Client: An arginine in a helix near the N terminus is the most distinctive residue of the site I want to discuss, on large ribosomal subunit protein uL23 from Listeria monocytogenes serovar 1/2a.

The target sequence is: MDARDIIKRPVVTEESTSILDDKKYTFEVDTRATKTQVKYAVEEIFDVKVAKVNVMNYKGKLKRMGRYAGYTNKRRKAIVTVTADSKEIQFFEV

The starting antibody Fv is: VH: QVQLQESGPGLVKPSQTLSLTCSFSGFSLSINDIGIGWIRQPSGKGLEWLAHIDSDDKKYYNPSLKSRLTISKDTSKNQVSLKITSVTAADTAVYFCARRDVHTYILISWGQGTLVTVSS VL: DIQMTQSTSSLSASVGDRVTITCRASQSVTNWLNWYQQKPGKAVKLLIYWVSSLQSGVPSRFSGSGSGTDYTLTISSLQQEDFATYFCQQGFSKLPTFGQGTKLEIK

Here is the predicted structure of the unmutated complex.
Amino acid sequence: MDARDIIKRPVVTEESTSILDDKKYTFEVDTRATKTQVKYAVEEIFDVKVAKVNVMNYKGKLKRMGRYAGYTNKRRKAIVTVTADSKEIQFFEV
Amino acid sequence: QVQLQESGPGLVKPSQTLSLTCSFSGFSLSINDIGIGWIRQPSGKGLEWLAHIDSDDKKYYNPSLKSRLTISKDTSKNQVSLKITSVTAADTAVYFCARRDVHTYILISWGQGTLVTVSS
Amino acid sequence: DIQMTQSTSSLSASVGDRVTITCRASQSVTNWLNWYQQKPGKAVKLLIYWVSSLQSGVPSRFSGSGSGTDYTLTISSLQQEDFATYFCQQGFSKLPTFGQGTKLEIK
């Protein structure tokens, strides 16, 4: 699984922007991605050193299709903390 | 403020080499994570990516044009050059340069473009 | 190569209309999708990066959505200055490709 298959998009909200000063960056990631896969994908794409990855799962919305029901729009987010001596991820800062 | 400006010959005869220069200010290619890309647009048509060069001198070419393209940079002059050999009428277009983010591949800032006409 | 298709080449609308422009990729680009605005005689402007993130200085009436292969740019209440050509571009591969553009014209 390529790094760009793992990292899907930045999550830019007031909440995620408020933690940028702590070198914490929020991404939507592949729903099957492990913390380790997210760490190496971010390091590969952005040339940073990752200290920590926290992941969160979201089930999405319940939908019915005839007699079947299931959740749609399942998402996985990761908060990636870079090390103190790492460079910042520039596009979040500009 | 970031600015990019394309300069070129305006008119080029078929079979000759087209030379383009992108002059930029407000940033430097000595800084990591930045590159310059060249994009062209024939009249009434879409955008076609041609080539880009990153601050570490990595170069990338559109495979359909690769044998005809040469990109180079002069970091001390804040310039990037593109050459296209053996031009034909199909190379008539507006040529743009743009600042590219080497990680996200986003084309953040563009020049206004320069028209090049290939005509005998 | 990843082909980007904007099925509508030209679209007519009036000021105040809601406008949606679509973009389809030949394979999943996993949200690595950007939108640009082009007006004659002016530099191309980045509008939206990574599907839905607005570039600084872009009005909030612009929004983006989509996933996988299908993406949209929406203008919620069209203004006179929004008549332009709009291009999508995938940032998934190092070799960027663009949609052919959708020209938005005054009705």

Consultant: Every structure and outcome here is computed, and none rests on a binding measurement. I prefix the antibody's heavy and light chain residues with H: and L:, leave target residues unprefixed, and number each chain sequentially. Each step modifies the running best, initially the starting design.

Client: What happens with L:p.Thr30Asn, L:p.Asn31Tyr and L:p.Trp32Asp in CDR-L1?

Consultant: The design ranks lower. Neither it nor the starting antibody has a dependable placement on the target, so contacts cannot explain the difference.

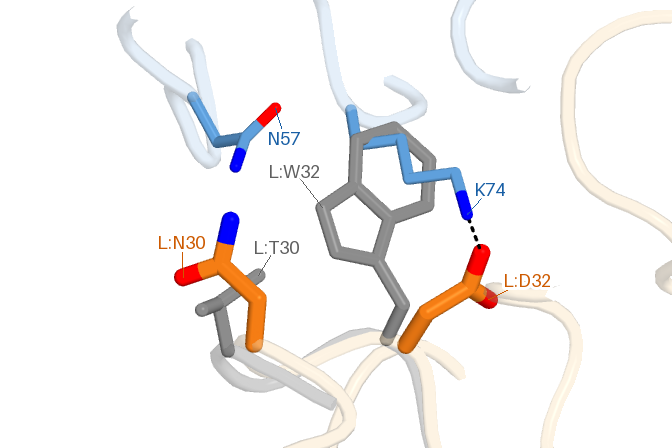
L:p.Trp32Asp and L:p.Thr30Asn appear near Asn57 and Lys74, with the old binder overlaid on the new pose, old side chains gray, new ones orange and target residues blue. Dashes in these pictures mark polar contacts in a single prediction; the text counts only contacts that most of the models share.

Client: And L:p.Trp50Ile with L:p.Ser52Asp in CDR-L2?

Consultant: Predicted affinity is lower. The pair removes a broad aromatic ring and adds a negative charge, but the binding position remains too uncertain to blame either.

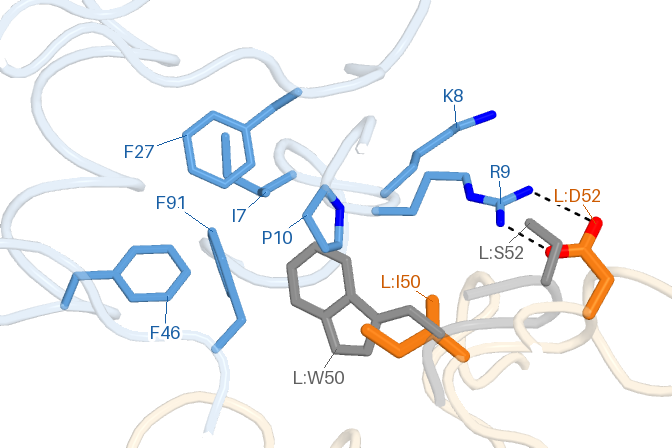
L:p.Trp50Ile and L:p.Ser52Asp are shown with target residues including Lys8, Arg9, Pro10 and Phe46.

Client: How does H:p.Tyr105Gln fare alongside L:p.Trp32Thr?

Consultant: It ranks lower than the start. Aromatic residues in CDR-H3 and CDR-L1 give way to smaller polar ones, and no reliable interface emerges.

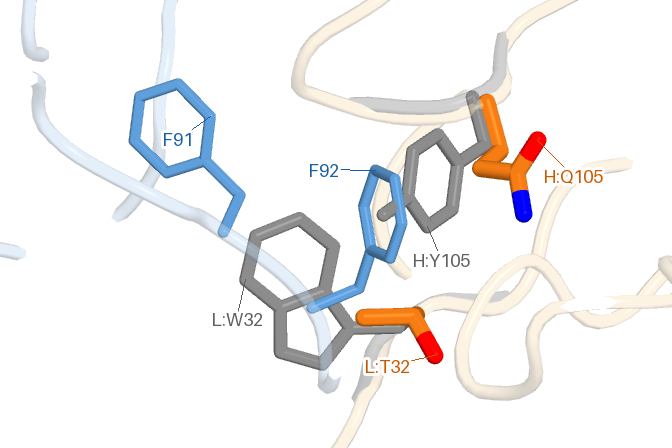
L:p.Trp32Thr and H:p.Tyr105Gln are drawn with Phe91 and Phe92, the old binder superimposed on the new pose.

Client: What about L:p.Thr30Glu, L:p.Asn31Glu and L:p.Trp32Gln?

Consultant: Again, predicted affinity is lower. Acidic side chains might seem suited to a target rich in lysine and arginine, yet this set yields no well-defined complex.

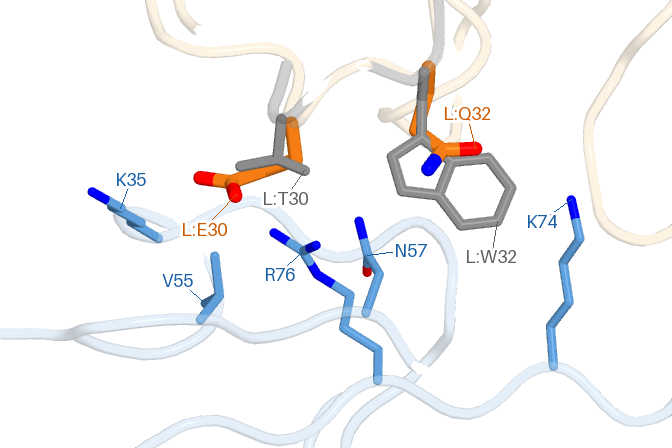
L:p.Thr30Glu and L:p.Trp32Gln appear with Lys35, Lys74 and Arg76, the old binder overlaid on the new pose.

Client: Suppose the replacements are H:p.His103Tyr, H:p.Thr104Ile and L:p.Gly91Ala.

Consultant: That combination ranks lower, leaving the start as the running best. It adds bulk to both CDR3 loops, but there are no trustworthy contacts to interpret.

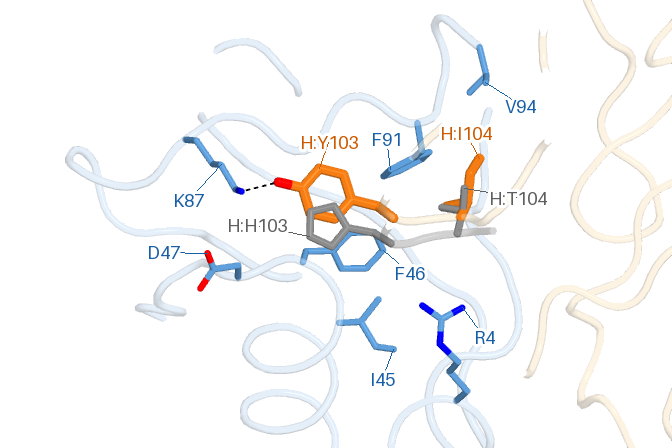
H:p.His103Tyr and H:p.Thr104Ile are shown among Arg4, Phe46, Lys87 and Phe91.

Client: What comes of L:p.Asn31Thr, L:p.Ser53Leu and L:p.Pro96Leu?

Consultant: This step ranks higher, and all three replacements enter the running best. The antibody now has a credible placement. L:Thr31 hydrogen-bonds to the Lys8 backbone and rests against Lys8 and Arg9, while L:Leu53 meets Val12. L:Leu96 has no consistent contact with the target.

A short hydroxyl side chain suits exposed backbone, and leucine suits a hydrophobic valine. Both may help, though credit cannot be divided among replacements that arrive together.

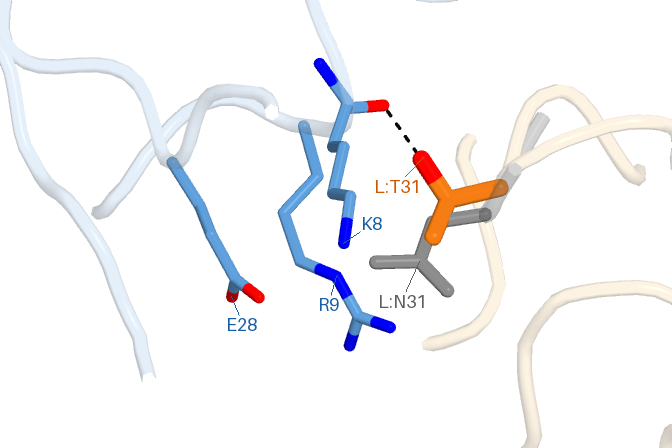
L:p.Asn31Thr is drawn with Lys8, Arg9 and Glu28.

Client: From there, what do H:p.Asp33Ser and L:p.Trp50Ile do?

Consultant: They lower predicted affinity, and the placement becomes uncertain again. In the running best, H:Asp33 in CDR-H1 forms a salt bridge with Lys87. L:Trp50 hydrogen-bonds to the Lys8 backbone and lies against Arg9, Pro10, Phe46 and Phe91. Isoleucine offers neither the indole's NH nor its broad face, which is a plausible cause, although losing the acid may contribute.

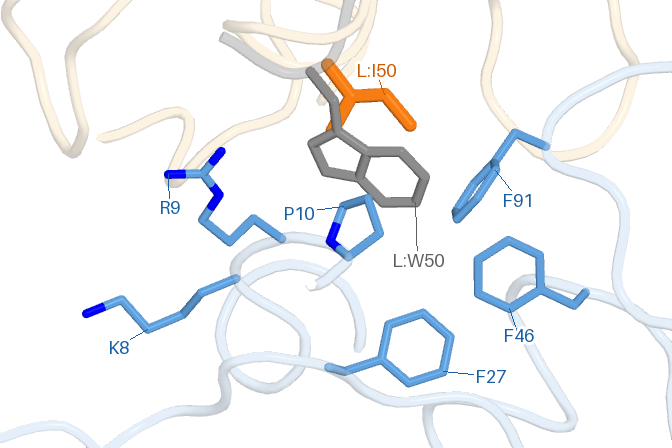
L:p.Trp50Ile appears amid Lys8, Arg9, Pro10, Phe27, Phe46 and Phe91.

Client: What about L:p.Thr31Arg alone?

Consultant: It ranks lower. Arginine still touches Lys8 and Arg9, but gives up threonine's backbone hydrogen bond and puts positive charge beside Arg9. L:Trp50 also loses its bond to Lys8 and its contact with Phe46. Repulsion and a disturbed fit probably outweigh new heavy chain contacts with Phe92 and Val94.

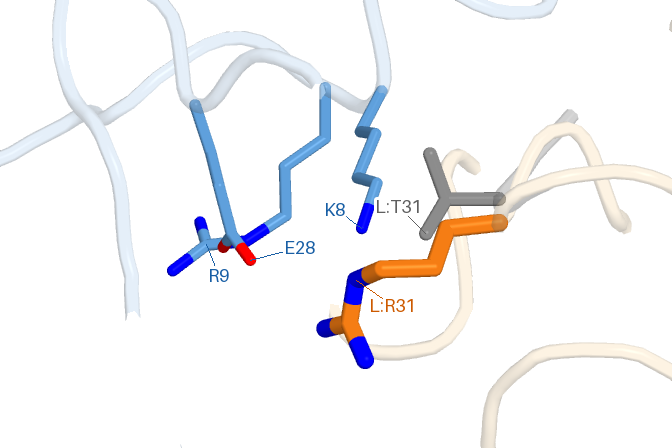
L:p.Thr31Arg is shown beside Lys8, Arg9 and Glu28.

Client: How do H:p.His103Trp and the framework replacement L:p.Tyr49Met compare?

Consultant: They rank about level with the running best and are not kept. H:His103 hydrogen-bonds to Lys87 and the Ile45 backbone, while its own backbone bonds to Arg4. Tryptophan retains only that last bond and leans on Ile45 and Asp47 instead of Ile45 and Phe46. L:Met49 sits against Phe91, which tyrosine only grazes, so added packing may offset lost polar contacts.

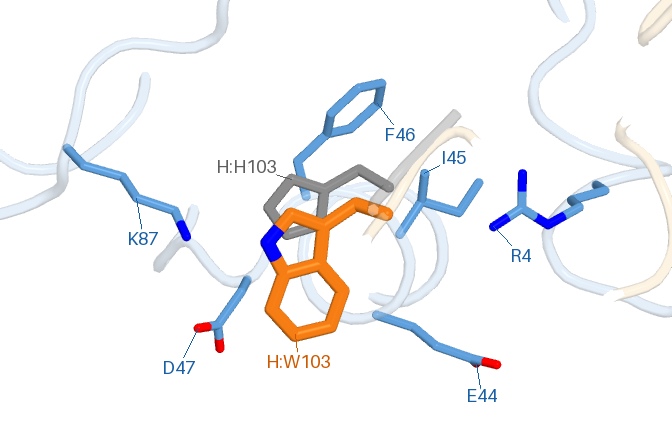
H:p.His103Trp is drawn with Arg4, Ile45, Phe46, Asp47 and Lys87.

Client: And H:p.His103Phe by itself?

Consultant: Predicted affinity is lower. The ring contacts Ile45, Phe46, Asp47 and Lys87, but cannot make histidine's side-chain hydrogen bonds. Nearby, H:Tyr105 loses its bond to Arg4. I infer that this partly charged patch prefers a ring with a polar group.

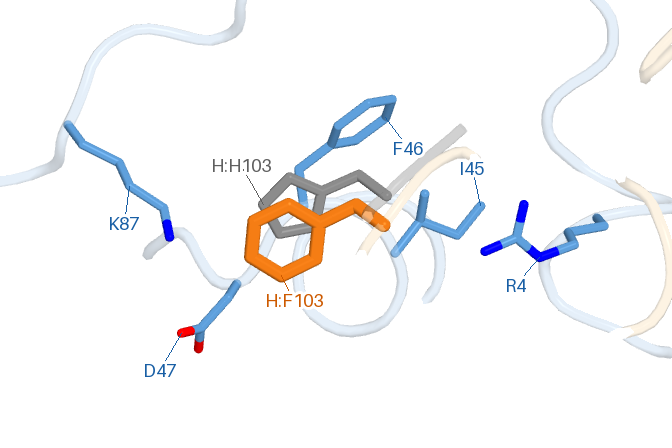
H:p.His103Phe appears among Arg4, Ile45, Phe46, Asp47 and Lys87.

Client: What follows from H:p.Arg99Asn with L:p.Thr31Glu?

Consultant: The ranking is essentially unchanged, so the running best stands. Neither residue at H:99 engages the target steadily. L:Glu31 gains a salt bridge with Arg9, but loses the Lys8 backbone bond and approaches the similarly charged Glu28. Those effects may cancel.

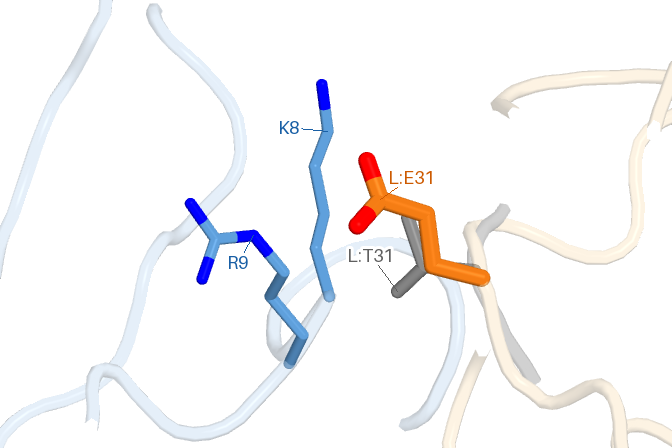
L:p.Thr31Glu is shown with Lys8 and Arg9.

Client: Where do H:p.His103Tyr, L:p.Val51Trp and L:p.Gln55Asn leave the design?

Consultant: It ranks far lower, and the antibody no longer has a convincing position on the target. Beforehand, H:His103 is well engaged, L:Val51 only brushes Arg9, and L:Gln55 has no lasting contact. Two larger rings could disturb the fit, but without dependable new contacts the cause stays unresolved.

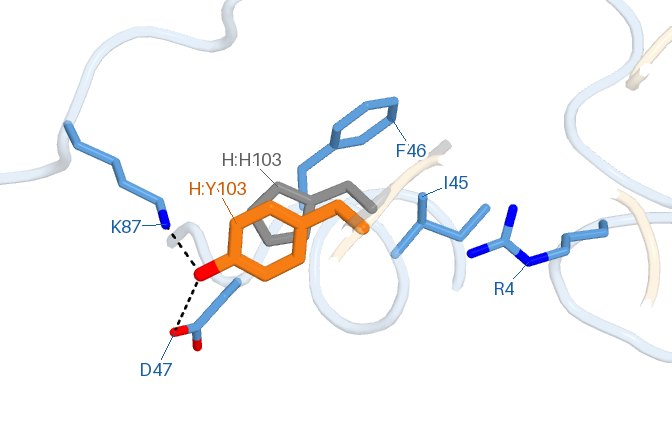
H:p.His103Tyr is shown with Arg4, Ile45, Phe46, Asp47 and Lys87.

Client: What does removing a charge with H:p.Asp33Asn do?

Consultant: Predicted affinity stays about the same, and aspartate remains. The Lys87 salt bridge gives way to a hydrogen bond with the Gln90 backbone, and CDR-H3 gains contacts with Phe92. The bridge therefore looks replaceable, which points toward L:Trp50 as the costlier loss in the earlier pairing with H:p.Asp33Ser.

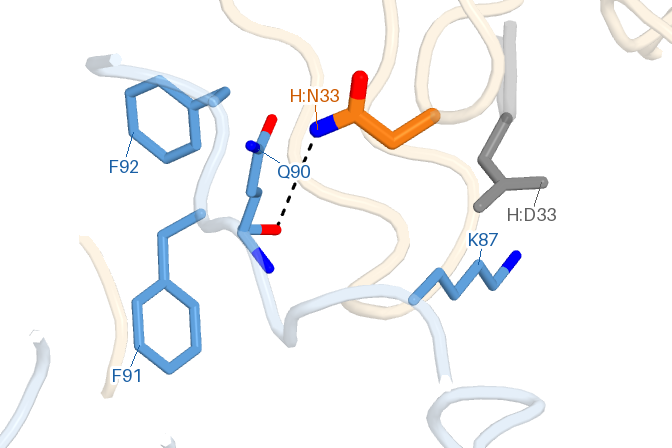
H:p.Asp33Asn is drawn near Lys87, Gln90, Phe91 and Phe92.

Client: How about L:p.Phe92Tyr in CDR-L3?

Consultant: It ranks higher and becomes the running best. L:Phe92 lies against Asp2, Arg4 and Asp5. Tyrosine keeps the packing against Arg4 and Asp5 and adds a hydrogen bond to Asp5, whose carboxylate is a natural partner for a hydroxyl. The gain belongs to this single replacement, probably through that bond, even though H:His103 loses its bond to Lys87.

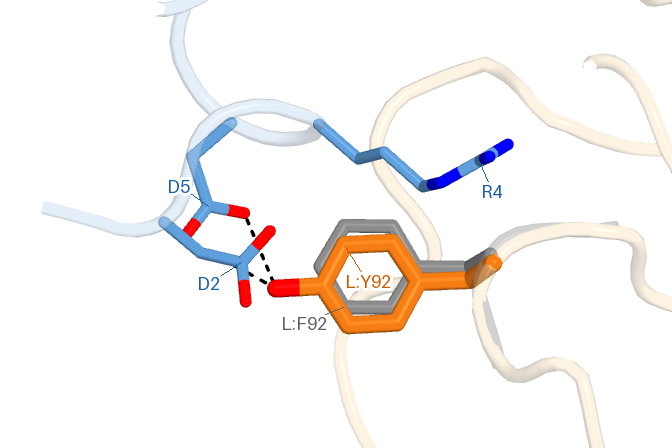
L:p.Phe92Tyr appears beside Asp2, Arg4 and Asp5.

Client: What happens when H:p.His103Tyr comes with H:p.Ile106Val?

Consultant: The pair ranks lower. H:Tyr103 trades the Ile45 backbone bond for one to Lys87 and extends its packing from Phe46 to Ile45, Asp47 and Lys87. H:Val106 touches Phe91, whereas isoleucine touches Phe92. These contacts do not clearly explain the decline.

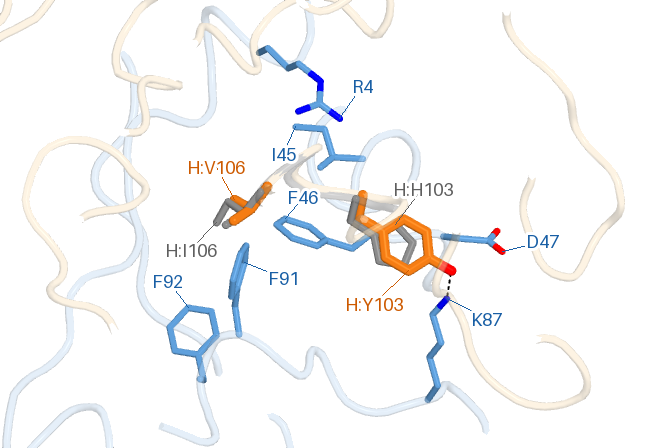
H:p.His103Tyr and H:p.Ile106Val are drawn with Phe46, Asp47, Lys87, Phe91 and Phe92.

Client: And L:p.Tyr49Val, L:p.Val51Trp and L:p.Ser56Leu together?

Consultant: Predicted affinity is much the same, and none is carried forward. L:Trp51 rests on Arg9, but L:Val49 only skims Phe91 and Phe92, and L:Leu56 scarcely reaches Val94. Meanwhile L:Thr30 loses its Asp5 hydrogen bond and Lys8 contact, so gains and losses may balance. Tryptophan at L:51 appears tolerable in this company.

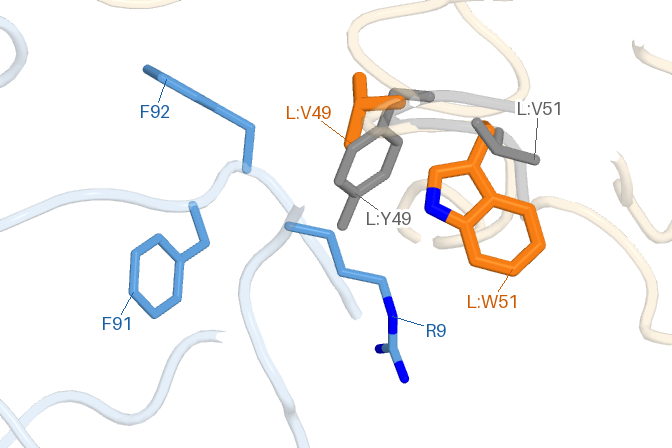
L:p.Tyr49Val and L:p.Val51Trp appear with Arg9, Phe91 and Phe92.

Client: How do H:p.His103Leu, L:p.Tyr49Phe and L:p.Trp50Arg fare?

Consultant: Predicted affinity is far lower, and no reliable placement survives. Leucine cannot reproduce histidine's bond to the Ile45 backbone. Arginine brings positive charge to the spot where L:Trp50 sits against Lys8, Arg9, Pro10 and Phe91. Either seems a likelier cause than removing the hydroxyl from the marginal L:Tyr49, though this step does not separate them.

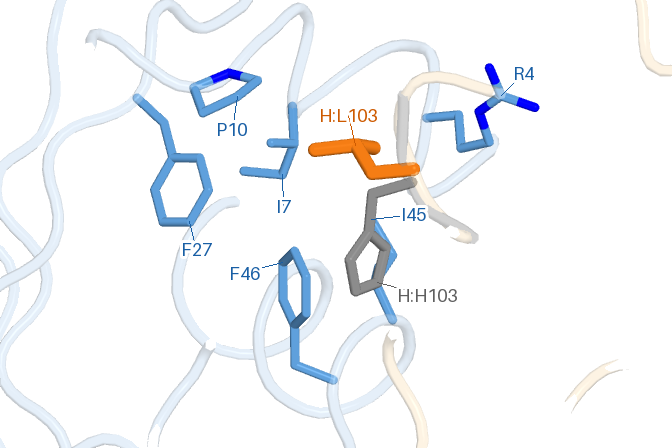
H:p.His103Leu is shown near Arg4, Ile7, Ile45 and Phe46, with the old binder overlaid on the new pose.

Client: What about H:p.His103Tyr with L:p.Thr30Ser?

Consultant: This pair ranks higher, and both replacements are kept. H:Tyr103 retains the backbone bond to Arg4 and the Phe46 contact. It gives up the Ile45 bond, but reaches Asp47 and Lys87 and hydrogen-bonds to the lysine. L:Ser30 keeps threonine's bond to the Arg4 backbone while letting go of Asp5 and Lys8. Nearby, L:Thr31 shifts its bond from the Lys8 backbone to that of Arg9, and H:Asp101 and H:Ile106 settle against Phe91.

Tyrosine's ring and hydroxyl plausibly suit the mixed patch around Phe46 and Lys87. Yet it also appears in three combinations that rank lower, so either its benefit depends on its partners or serine supplies the gain.

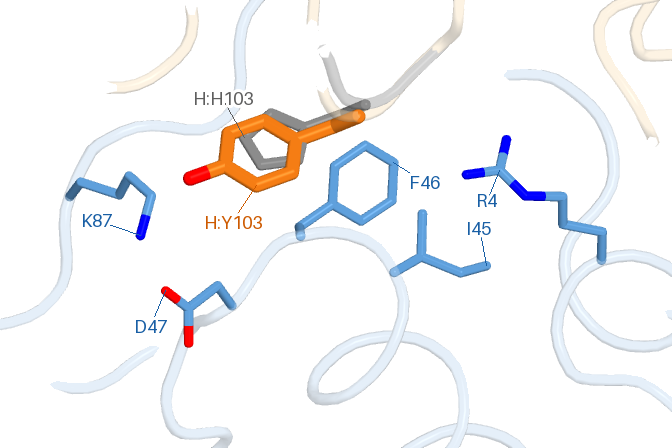
H:p.His103Tyr is drawn among Arg4, Ile45, Phe46, Asp47 and Lys87.

Client: Which design is best overall?

Consultant: That last one, which ranks far higher than the start, with moderate confidence in its predicted interface. It carries H:p.His103Tyr, L:p.Thr30Ser, L:p.Asn31Thr, L:p.Ser53Leu, L:p.Phe92Tyr and L:p.Pro96Leu.

Its sequence is: VH: QVQLQESGPGLVKPSQTLSLTCSFSGFSLSINDIGIGWIRQPSGKGLEWLAHIDSDDKKYYNPSLKSRLTISKDTSKNQVSLKITSVTAADTAVYFCARRDVYTYILISWGQGTLVTVSS VL: DIQMTQSTSSLSASVGDRVTITCRASQSVSTWLNWYQQKPGKAVKLLIYWVSLLQSGVPSRFSGSGSGTDYTLTISSLQQEDFATYFCQQGYSKLLTFGQGTKLEIK

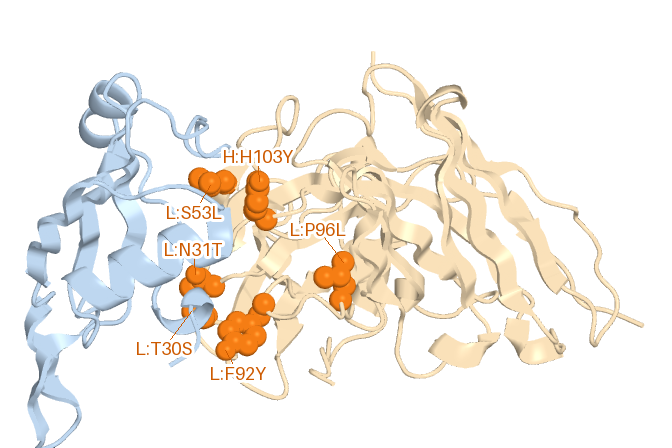
The whole final complex shows the target in pale blue and the binder in pale orange, with side chains that differ from the start as orange spheres.

Client: So what does this target want from a binder?

Consultant: The predictions favor aromatic side chains that can also hydrogen-bond, especially around Arg4. L:Trp32, H:Tyr105 and L:Tyr92 all lie against that arginine, and the backbones of H:Tyr103 and L:Gly91 bond to it. L:Trp32 also bonds to the Arg4 and Ile7 backbone. Tyrosine at L:92, bonding to Asp5, is the one gain traced to a single replacement.

Along the adjoining loop, they favor small hydroxyl residues at L:30 and L:31, tryptophan at L:50 spanning Pro10, Phe46 and Phe91, and leucine at L:53 against Pro10 and Val12. CDR-H3 covers Phe91 and offers a polar ring at H:103 toward Phe46 and Lys87.

They disfavor positive charge beside Arg9 and a purely nonpolar side chain at H:103, and an added salt bridge to Arg9 brings no evident gain. Every design lacking L:Trp32 or L:Trp50 ranks lower, always with other replacements present, so the predictions support keeping both.